User: The target is molybdenum cofactor guanylyltransferase from Burkholderiales: MTASSRQQVTGCLLAGGEGRRMGGRDKGLVPYQGRPLAAWVLDRLVAQTGTQFAVANRNLPDYANLLQQAHATPPSGVPAVLPDAPDLPVASGPLAGIVTALRHTATPWLMVTPCDTPHLPDDLVERLLAEAERCGAEAVVPSTIDPDGHQRRHWVCVLLRQRVSARLAAMFAQDERKLRVCIQALNWTSVSFADANGFDNINSLETLNGRN

The starting design is a 68-residue minibinder: MSSRSSLSTEEIRRYFEENEDVRRRFYRIFAKLRRNGGQFSALSDDDLEFLRENEGYYYYYYYYYYRQ

This is the structural model for those sequences.
């Protein structure tokens, strides 16, 4: 992946999910191998994108510190950390954050990552972008094969053409909350990755490490 | 759990009119962010504490006053 290709892509870390309520844990701040989970994800984003920011609805100073430590560079005129846009419906799930991120994306592409997937592949963005360019897709989702042979798509780890912003916002405004359904209404495709562990999240990692 | 409660534009405007010191503090914080490429490292510990105490109004200030 060339340096000019990276400059076509904004990376966005999505914090939260279950952490929208007071008292729930903030998954991105959970320690993993001596660092918050989000710190590992941000290292991958900074290495693979031209500019980066986070969407978080709590612990804004903590996430800002992680972005600083990763040497993230926010888009021009955009703070390193933003909450969900206030005109969007209050809802669980990642769509509000993704629509917010697309509104602040000046590059042709947005790479969205969850905050709790610390082993993302070093060639993630390169491979997703190459497939988007090859087949003209507006959304590209990585997939893996789990141990029983079934394909698993990692919907929150998605490369999106910035121009889908209005369509995703419209679907969200019409009360669609399932990200998978919204992506499948776009011109979308997937790319298979050999290492299933590259997309392990906190729940999978806790089970493997016996932390539960 | 009121952190994302919807406020009308008029309610937001009234809040900042009635709380000029809060509005001016947000103005100064966002000026620091603009000068420093959006990096929160430009903010003092007192600024960060203010943001934690006022996080519910951070995004209203950003979207309606700072961004335009």
């Amino acid at each position: 992946m060339t340096a000019s290709s990276r400059q076509q892509v904004t990376g966005c870390l999505l914090a939260g999910g279950e952490g929208r309520r007071m008292g729930g844990r903030d998954k991105g701040l959970v320690p993993y191998q001596g660092r918050p989970l989000a710190a590992w994800v941000l290292d991958r984003l900074v290495a693979q994108t031209g500019t980066q920011f986070a969407v978080a609805n709590r612990n804004l100073p903590d996430y800002a510190n992680l972005l600083q430590q990763a040497h993230a560079t926010p888009p021009s005129g955009v703070p390193a950390v933003l909450p969900d846009a206030p005109d969007l419906p209050v809802a669980s799930g990642p769509l509000a954050g993704i629509v917010t991120a697309l509104r602040h994306t000046a590059t042709p592409w947005l790479m969205v990552t969850p905050c709790d997937t610390p082993h993302l592949p070093d060639d993630l963005v390169e491979r997703l972008l190459a497939e988007a360019e090859r087949c003209g897709a507006e959304a590209v989702v990585p997939s893996t094969i789990d141990p029983d042979g079934h394909q698993r798509r990692h919907w929150v780890c998605v490369l999106l053409r910035q121009r889908v912003s209005a369509r995703l916002a419209a679907m969200f405004a019409q009360d669609e909350r399932k990200l998978r359904v919204c992506i499948q209404a776009l011109n979308w495709t997937s790319v298979s990755f050999a290492d299933a562990n590259g997309f392990d999240n906190i729940n999978s990692l806790e089970t493997l490490n016996g932390r539960n | 759990m009121s952190s994302r409660s919807s406020l009308s534009t008029e309610e937001i405007r009234r809040y900042f009119e009635e709380n000029e010191d809060v509005r001016r503090r947000f103005y100064r914080i966002f000026a620091k962010l603009r000068r420093n490429g959006g990096q929160f490292s430009a903010l003092s510990d007192d600024d960060l504490e203010f943001l934690r105490e006022n996080e519910g109004y951070y995004y209203y200030y950003y979207y309606y006053y700072y961004r335009q």

How does it sit on the target?

Expert: It has no reliable modelled position. All structures and binding effects here are computed, not measured.

User: What does Glu55Gln do in the binder's third helix?

Expert: It is predicted to strengthen binding, and this variant becomes the current lead. The binder now settles into place, with Gln55 hydrogen bonding to the backbone of target Asn57 and resting against target Leu60. A likely reason is that an amide can donate a hydrogen bond, which a charged carboxylate cannot.

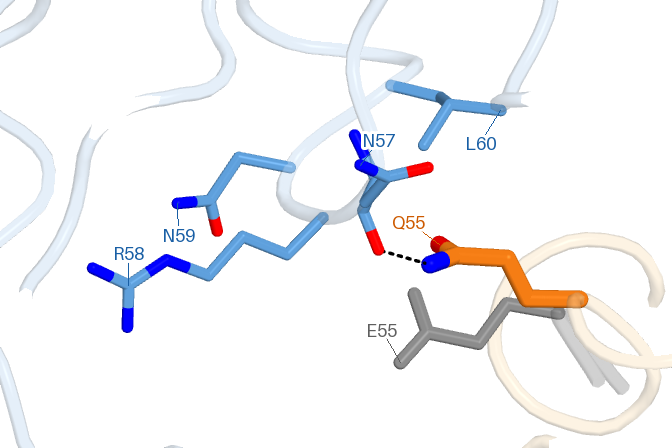
Glu55Gln near target Asn57 to Leu60, with the old side chain gray, the new one orange and target residues blue. Each close-up shows one of several predicted models, with close polar atoms joined by dashes; the text counts only contacts that most of the models share.

User: And Ser6Val with Gly37Trp, both in loops?

Expert: The pair is predicted to weaken binding and is dropped. Ser6 hydrogen bonds to the backbone of target Pro86, and Gly37 grazes target Pro74, but the variant has no dependable placement. Either the missing hydroxyl or the added bulk could be responsible.

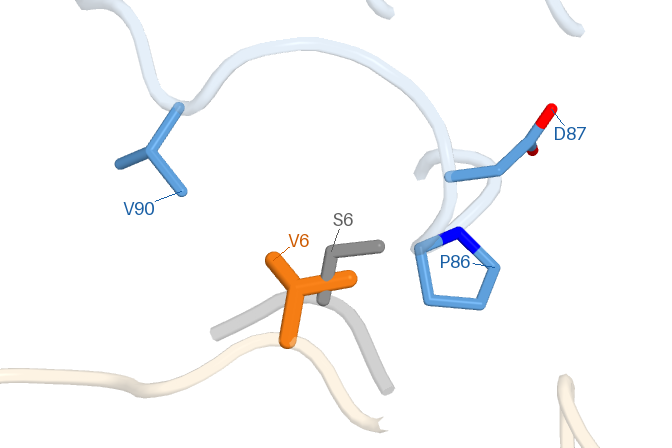
Ser6Val near target Pro86, Asp87 and Val90.

User: What about Arg34Met with Asp45Ser?

Expert: This variant is predicted to strengthen binding and takes the lead. Arg34, in the second helix, has no lasting contact, whereas methionine lies against target Gly77 and Pro79, a plausible nonpolar match. Position 45 stays off the interface. Binder Tyr58 gains packing and Tyr59 bonds to target Arg103, though Tyr62 loses its bond to target His104.

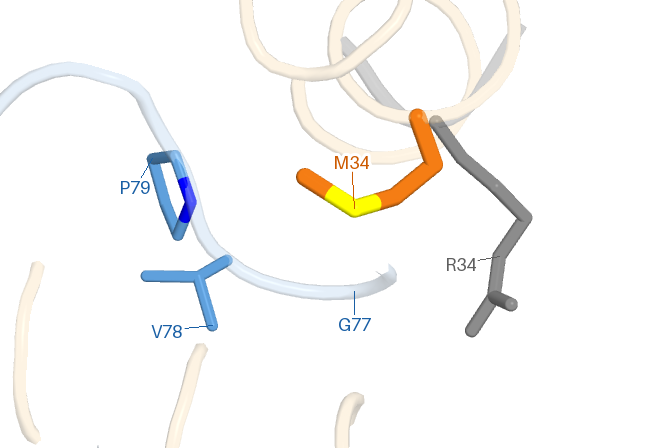
Arg34Met near target Gly77, Val78 and Pro79.

User: How does Tyr58His fare in the third helix?

Expert: It is predicted to weaken binding sharply, so tyrosine stays. Tyr58 nestles among target Leu60, Pro79, Leu82 and Pro83 and hydrogen bonds to the Val81 backbone. With histidine, the binder's position becomes uncertain. The smaller, more polar ring probably cannot both fill this site and reach that backbone.

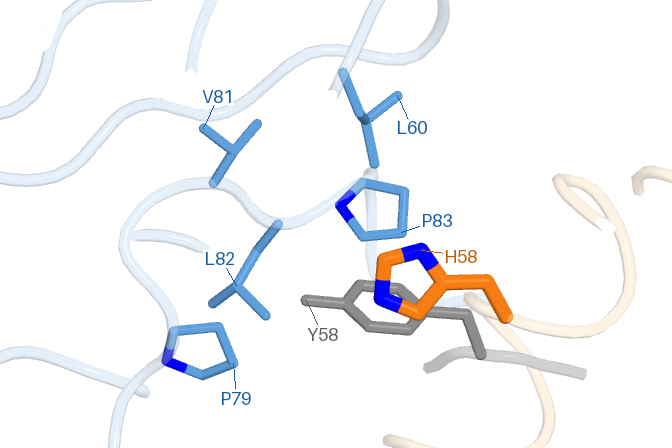
Tyr58His among target Leu60, Pro79, Val81, Leu82 and Pro83.

User: What about Gln55Glu, Tyr60Leu and Tyr63Glu together?

Expert: They are predicted to weaken binding greatly and are discarded. Glu55 gives up the bond to target Asn57, consistent with the earlier preference for glutamine. Position 60 still meets target Pro86, but Glu63 only brushes target His104, where tyrosine covers both it and Arg103. Binder Tyr59 also loses its bond to Arg103.

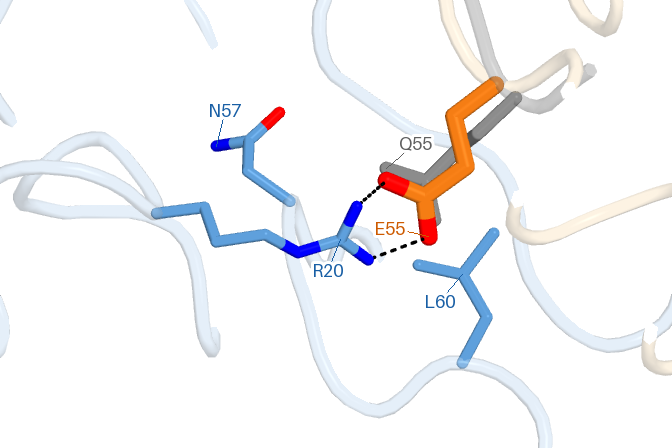
Gln55Glu near target Arg20, Asn57 and Leu60.

User: And Tyr64Arg, further along that helix?

Expert: It is predicted to weaken binding, so the current lead stands. Tyr64 skims target Asp87, but arginine forms no lasting contact despite its complementary charge. The bond from binder Tyr59 to target Arg103 disappears too, suggesting an indirect effect.

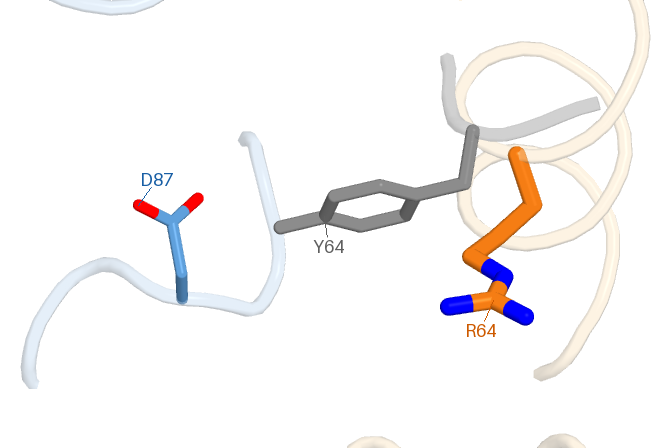
Tyr64Arg near target Asp87.

User: What happens with Gly37Lys and Tyr58Ala?

Expert: This variant is predicted to weaken binding severely and is rejected. No clear binding arrangement remains. Alanine removes the ring and hydroxyl behind Tyr58's contacts, which fits the histidine result, although lysine near target Pro74 may contribute.

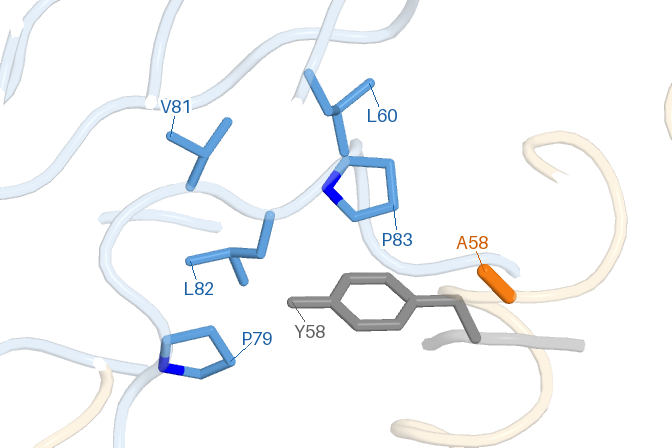
Tyr58Ala among target Leu60, Pro79, Val81, Leu82 and Pro83.

User: And Ser3Ala with Tyr59Ala?

Expert: Together they are predicted to strengthen binding, giving a new lead. Position 3 loses a faint touch on target Val90. Ala59 keeps contact with target Pro83 and Pro86 but surrenders tyrosine's others, including bonds to Arg103 and His104. Binder Gln55 and Tyr58 lose some contacts too. However, binder Arg52 gains a salt bridge with target Asp62, and binder Tyr62 bonds to His104 again. The smaller side chain may let the helix settle differently.

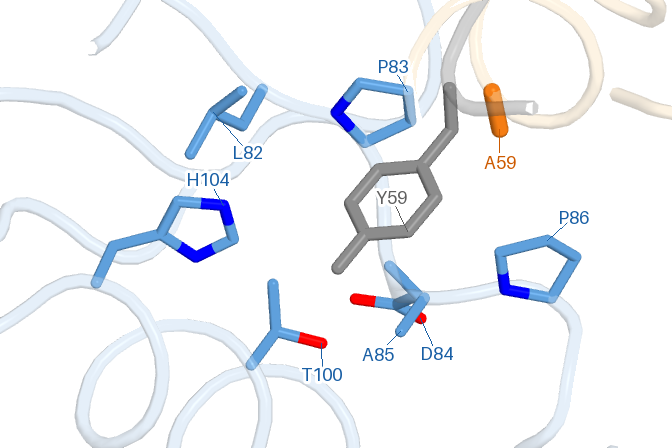
Tyr59Ala near target Leu82 to Pro86, Thr100 and His104.

User: What do Met34Ala and Gln39Leu do?

Expert: They are predicted to strengthen binding and are carried forward. Ala34 loses methionine's packing. In the following loop, Leu39 keeps glutamine's contact with target Pro74 but not its bond to the Ala72 backbone, while binder Ser41 gains a bond to target Gln68. Leucine may suit the nonpolar proline better, though neither mutation is isolated.

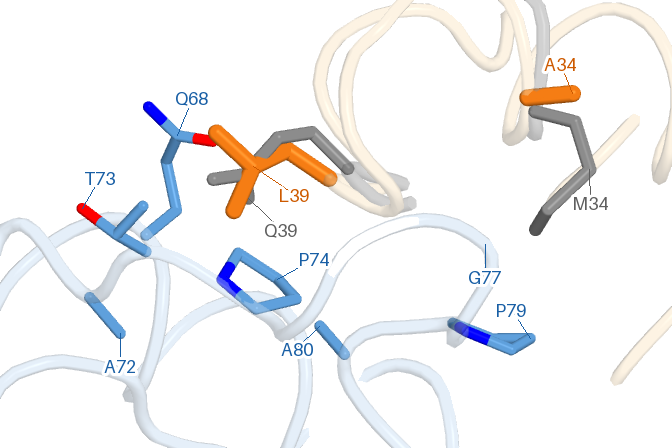
Gln39Leu and Met34Ala near target Gln68, Pro74, Gly77 and Pro79.

User: What about Leu33Phe, Leu39Tyr, Tyr62Val and Arg67Gln?

Expert: The set is predicted to weaken binding markedly and is dropped. The complex loses its defined arrangement. Larger rings might crowd target Pro79 and Pro74. Valine probably cannot span target Pro79, Leu82 and His104 as Tyr62 does, and Arg67's bonds to target Arg103 and His104 are also at stake.

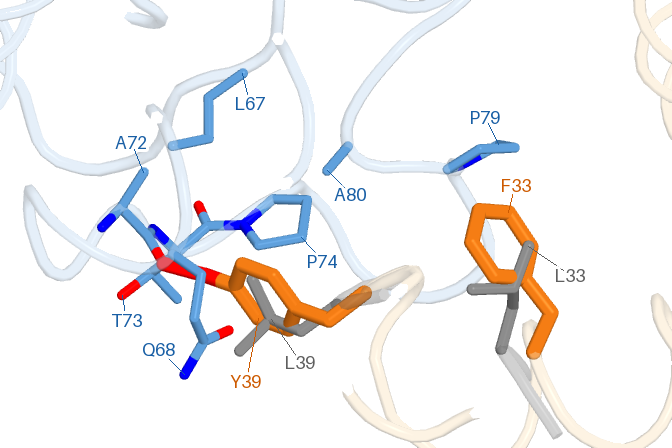
Leu39Tyr and Leu33Phe near target Pro74, Pro79 and Ala80.

User: And Thr9Leu, Leu33Ile and Tyr63Glu?

Expert: This trio is predicted to strengthen binding and becomes the current lead. In the first helix, Leu9 reaches target Pro86 and Asp87, where threonine has no stable contact. Ile33 sits more fully on target Pro79, and binder Ala3 and Arg4 gain contacts. Glu63 retains only Pro86 from tyrosine's broad footprint, and binder Ser41 and Arg67 each lose a bond. New packing may outweigh these losses, so glutamate is tolerated here without being shown to help.

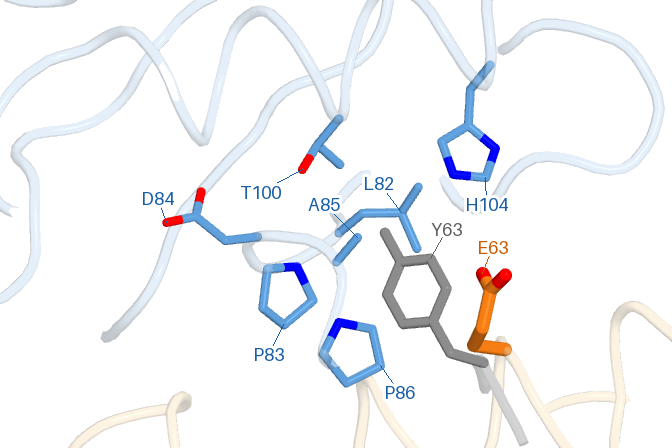
Tyr63Glu near target Leu82 to Pro86, Thr100 and His104.

User: How about Phe30Met, Gln55Lys and Arg67Gln?

Expert: They are predicted to weaken binding and are not kept. Met30 covers less of target Pro79 than phenylalanine does. Lys55 touches target Asn57 but forfeits glutamine's current backbone bond to Asn59 and its packing on Leu60. Gln67 loses the bond to target Arg103's backbone. Binder Arg4's salt bridge with target Asp84 also goes, and extra packing by binder Phe40 apparently fails to compensate.

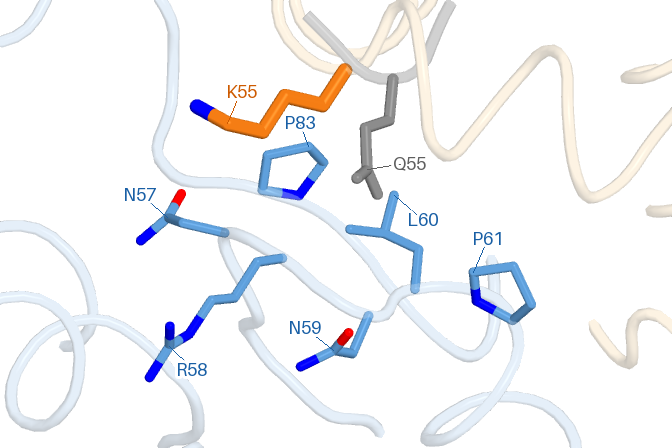
Gln55Lys near target Asn57 to Pro61 and Pro83.

User: What does Ser6Asp do?

Expert: It is predicted to leave binding essentially unchanged, and serine stays. This loop position no longer engages the target with either side chain.

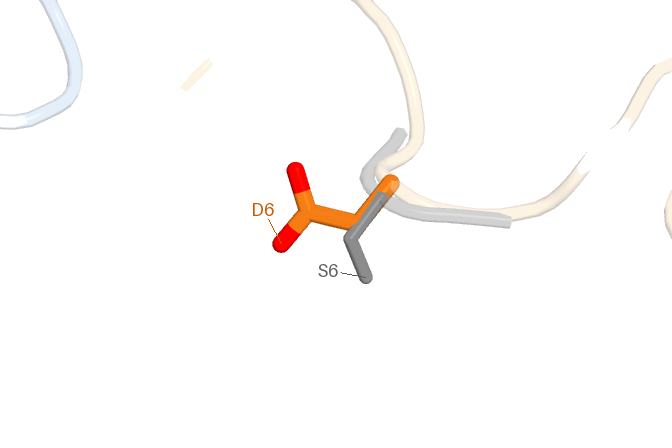
Ser6Asp, with no target residue close enough to draw.

User: And Ile33Leu, Leu48Ile, Tyr60Phe and Tyr62Phe?

Expert: These are predicted to weaken binding substantially, so none is retained. All four positions keep their packing, on target Pro79, Pro61, Pro86 and the Pro79, Leu82 and His104 patch, respectively. Phe62 lacks the hydroxyl that bonds to target Gly77's backbone, which may matter, but the contacts do not fully explain so large a drop.

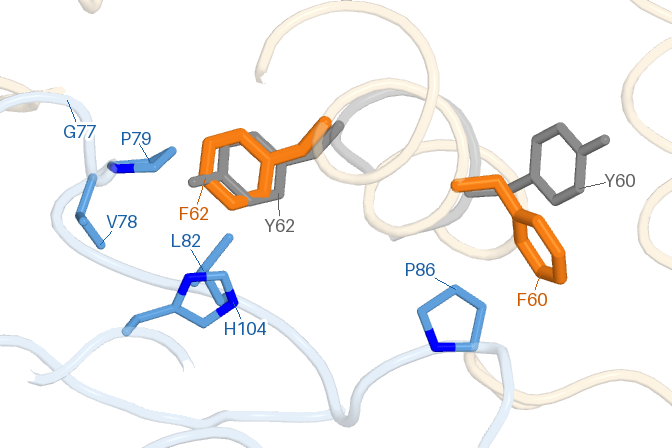
Tyr62Phe and Tyr60Phe near target Gly77, Pro79, Leu82, Pro86 and His104.

User: What about Ser2Asp, Gly38Thr, Phe40Ile and Glu63Asp?

Expert: This variant is predicted to weaken binding considerably and is set aside. Its placement is unresolved. Gly38 pairs backbone to backbone with target Ala80, possibly requiring a shape that threonine resists. Phe40's packing on target Ala64 and Glu63's on Pro86 could also suffer, while Ser2 is only marginally involved.

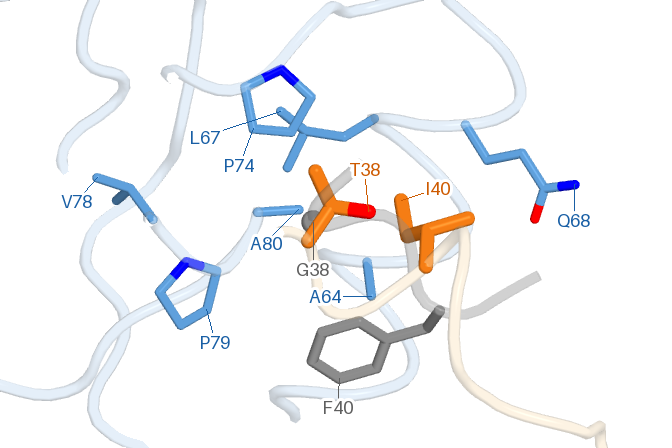
Phe40Ile and Gly38Thr near target Ala64, Pro74 and Ala80.

User: And Ile12Leu, Tyr27Gly, Ala34Met and Arg35Ala?

Expert: They are predicted to strengthen binding and are kept. Met34 covers target Gly77, Val78 and Pro79, which alanine does not reach, and Leu12 lightly touches target Pro86. Positions 27 and 35 remain off the interface. Binder Phe40 gains packing on target Pro61, and Glu63 bonds to target His104. Methionine plausibly helps, though its earlier removal was also part of an improved variant.

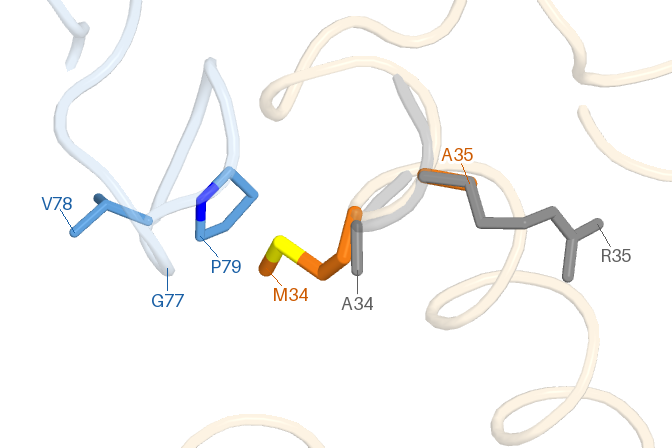
Ala34Met and Arg35Ala near target Gly77, Val78 and Pro79.

User: Which design is best overall?

Expert: That last variant, with a confidently modelled interface and far stronger predicted binding than the start: MSARSSLSLEELRRYFEENEDVRRRFGRIFAKIMANGGLFSALSSDDLEFLRENQGYYAYYYEYYYRQ

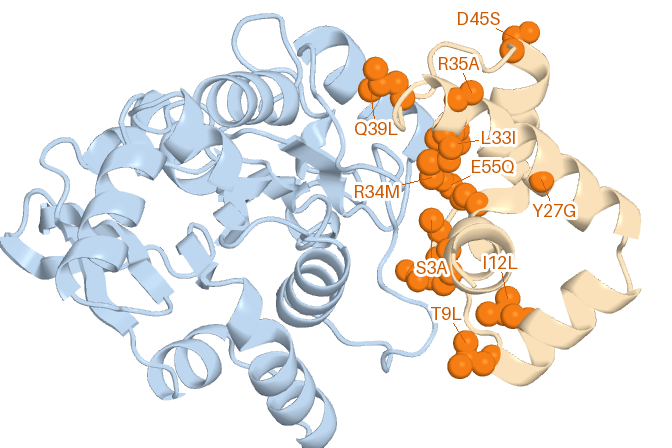
The final complex, with the target pale blue, the binder pale orange and side chains that differ from the start as orange spheres.

User: What does this target want from a binder?

Expert: The predictions favor nonpolar cover for its proline-rich loops, anchored by hydrogen bonds to its backbone. The clearest evidence, from single mutations, supports binder Tyr58 in the site around target Leu60, Pro79 and Leu82, neutral Gln55 beside target Asn57 to Leu60, and tyrosine over arginine at binder position 64.

Combined mutations suggest keeping binder Tyr62 with its hydroxyl, Gly38 against target Ala80, Phe40 near target Pro61 and Ala64, and Arg67 by target His104. They also favor a small residue at binder position 59 and aliphatic side chains at 9, 33 and 39, facing target Pro86, Pro79 and Pro74. Binder Arg52 supplies a salt bridge to target Asp62.

The predictions argue against shrinking Tyr58 or placing a charge at 55 and, less certainly, against replacing binder Gly37 or Gly38.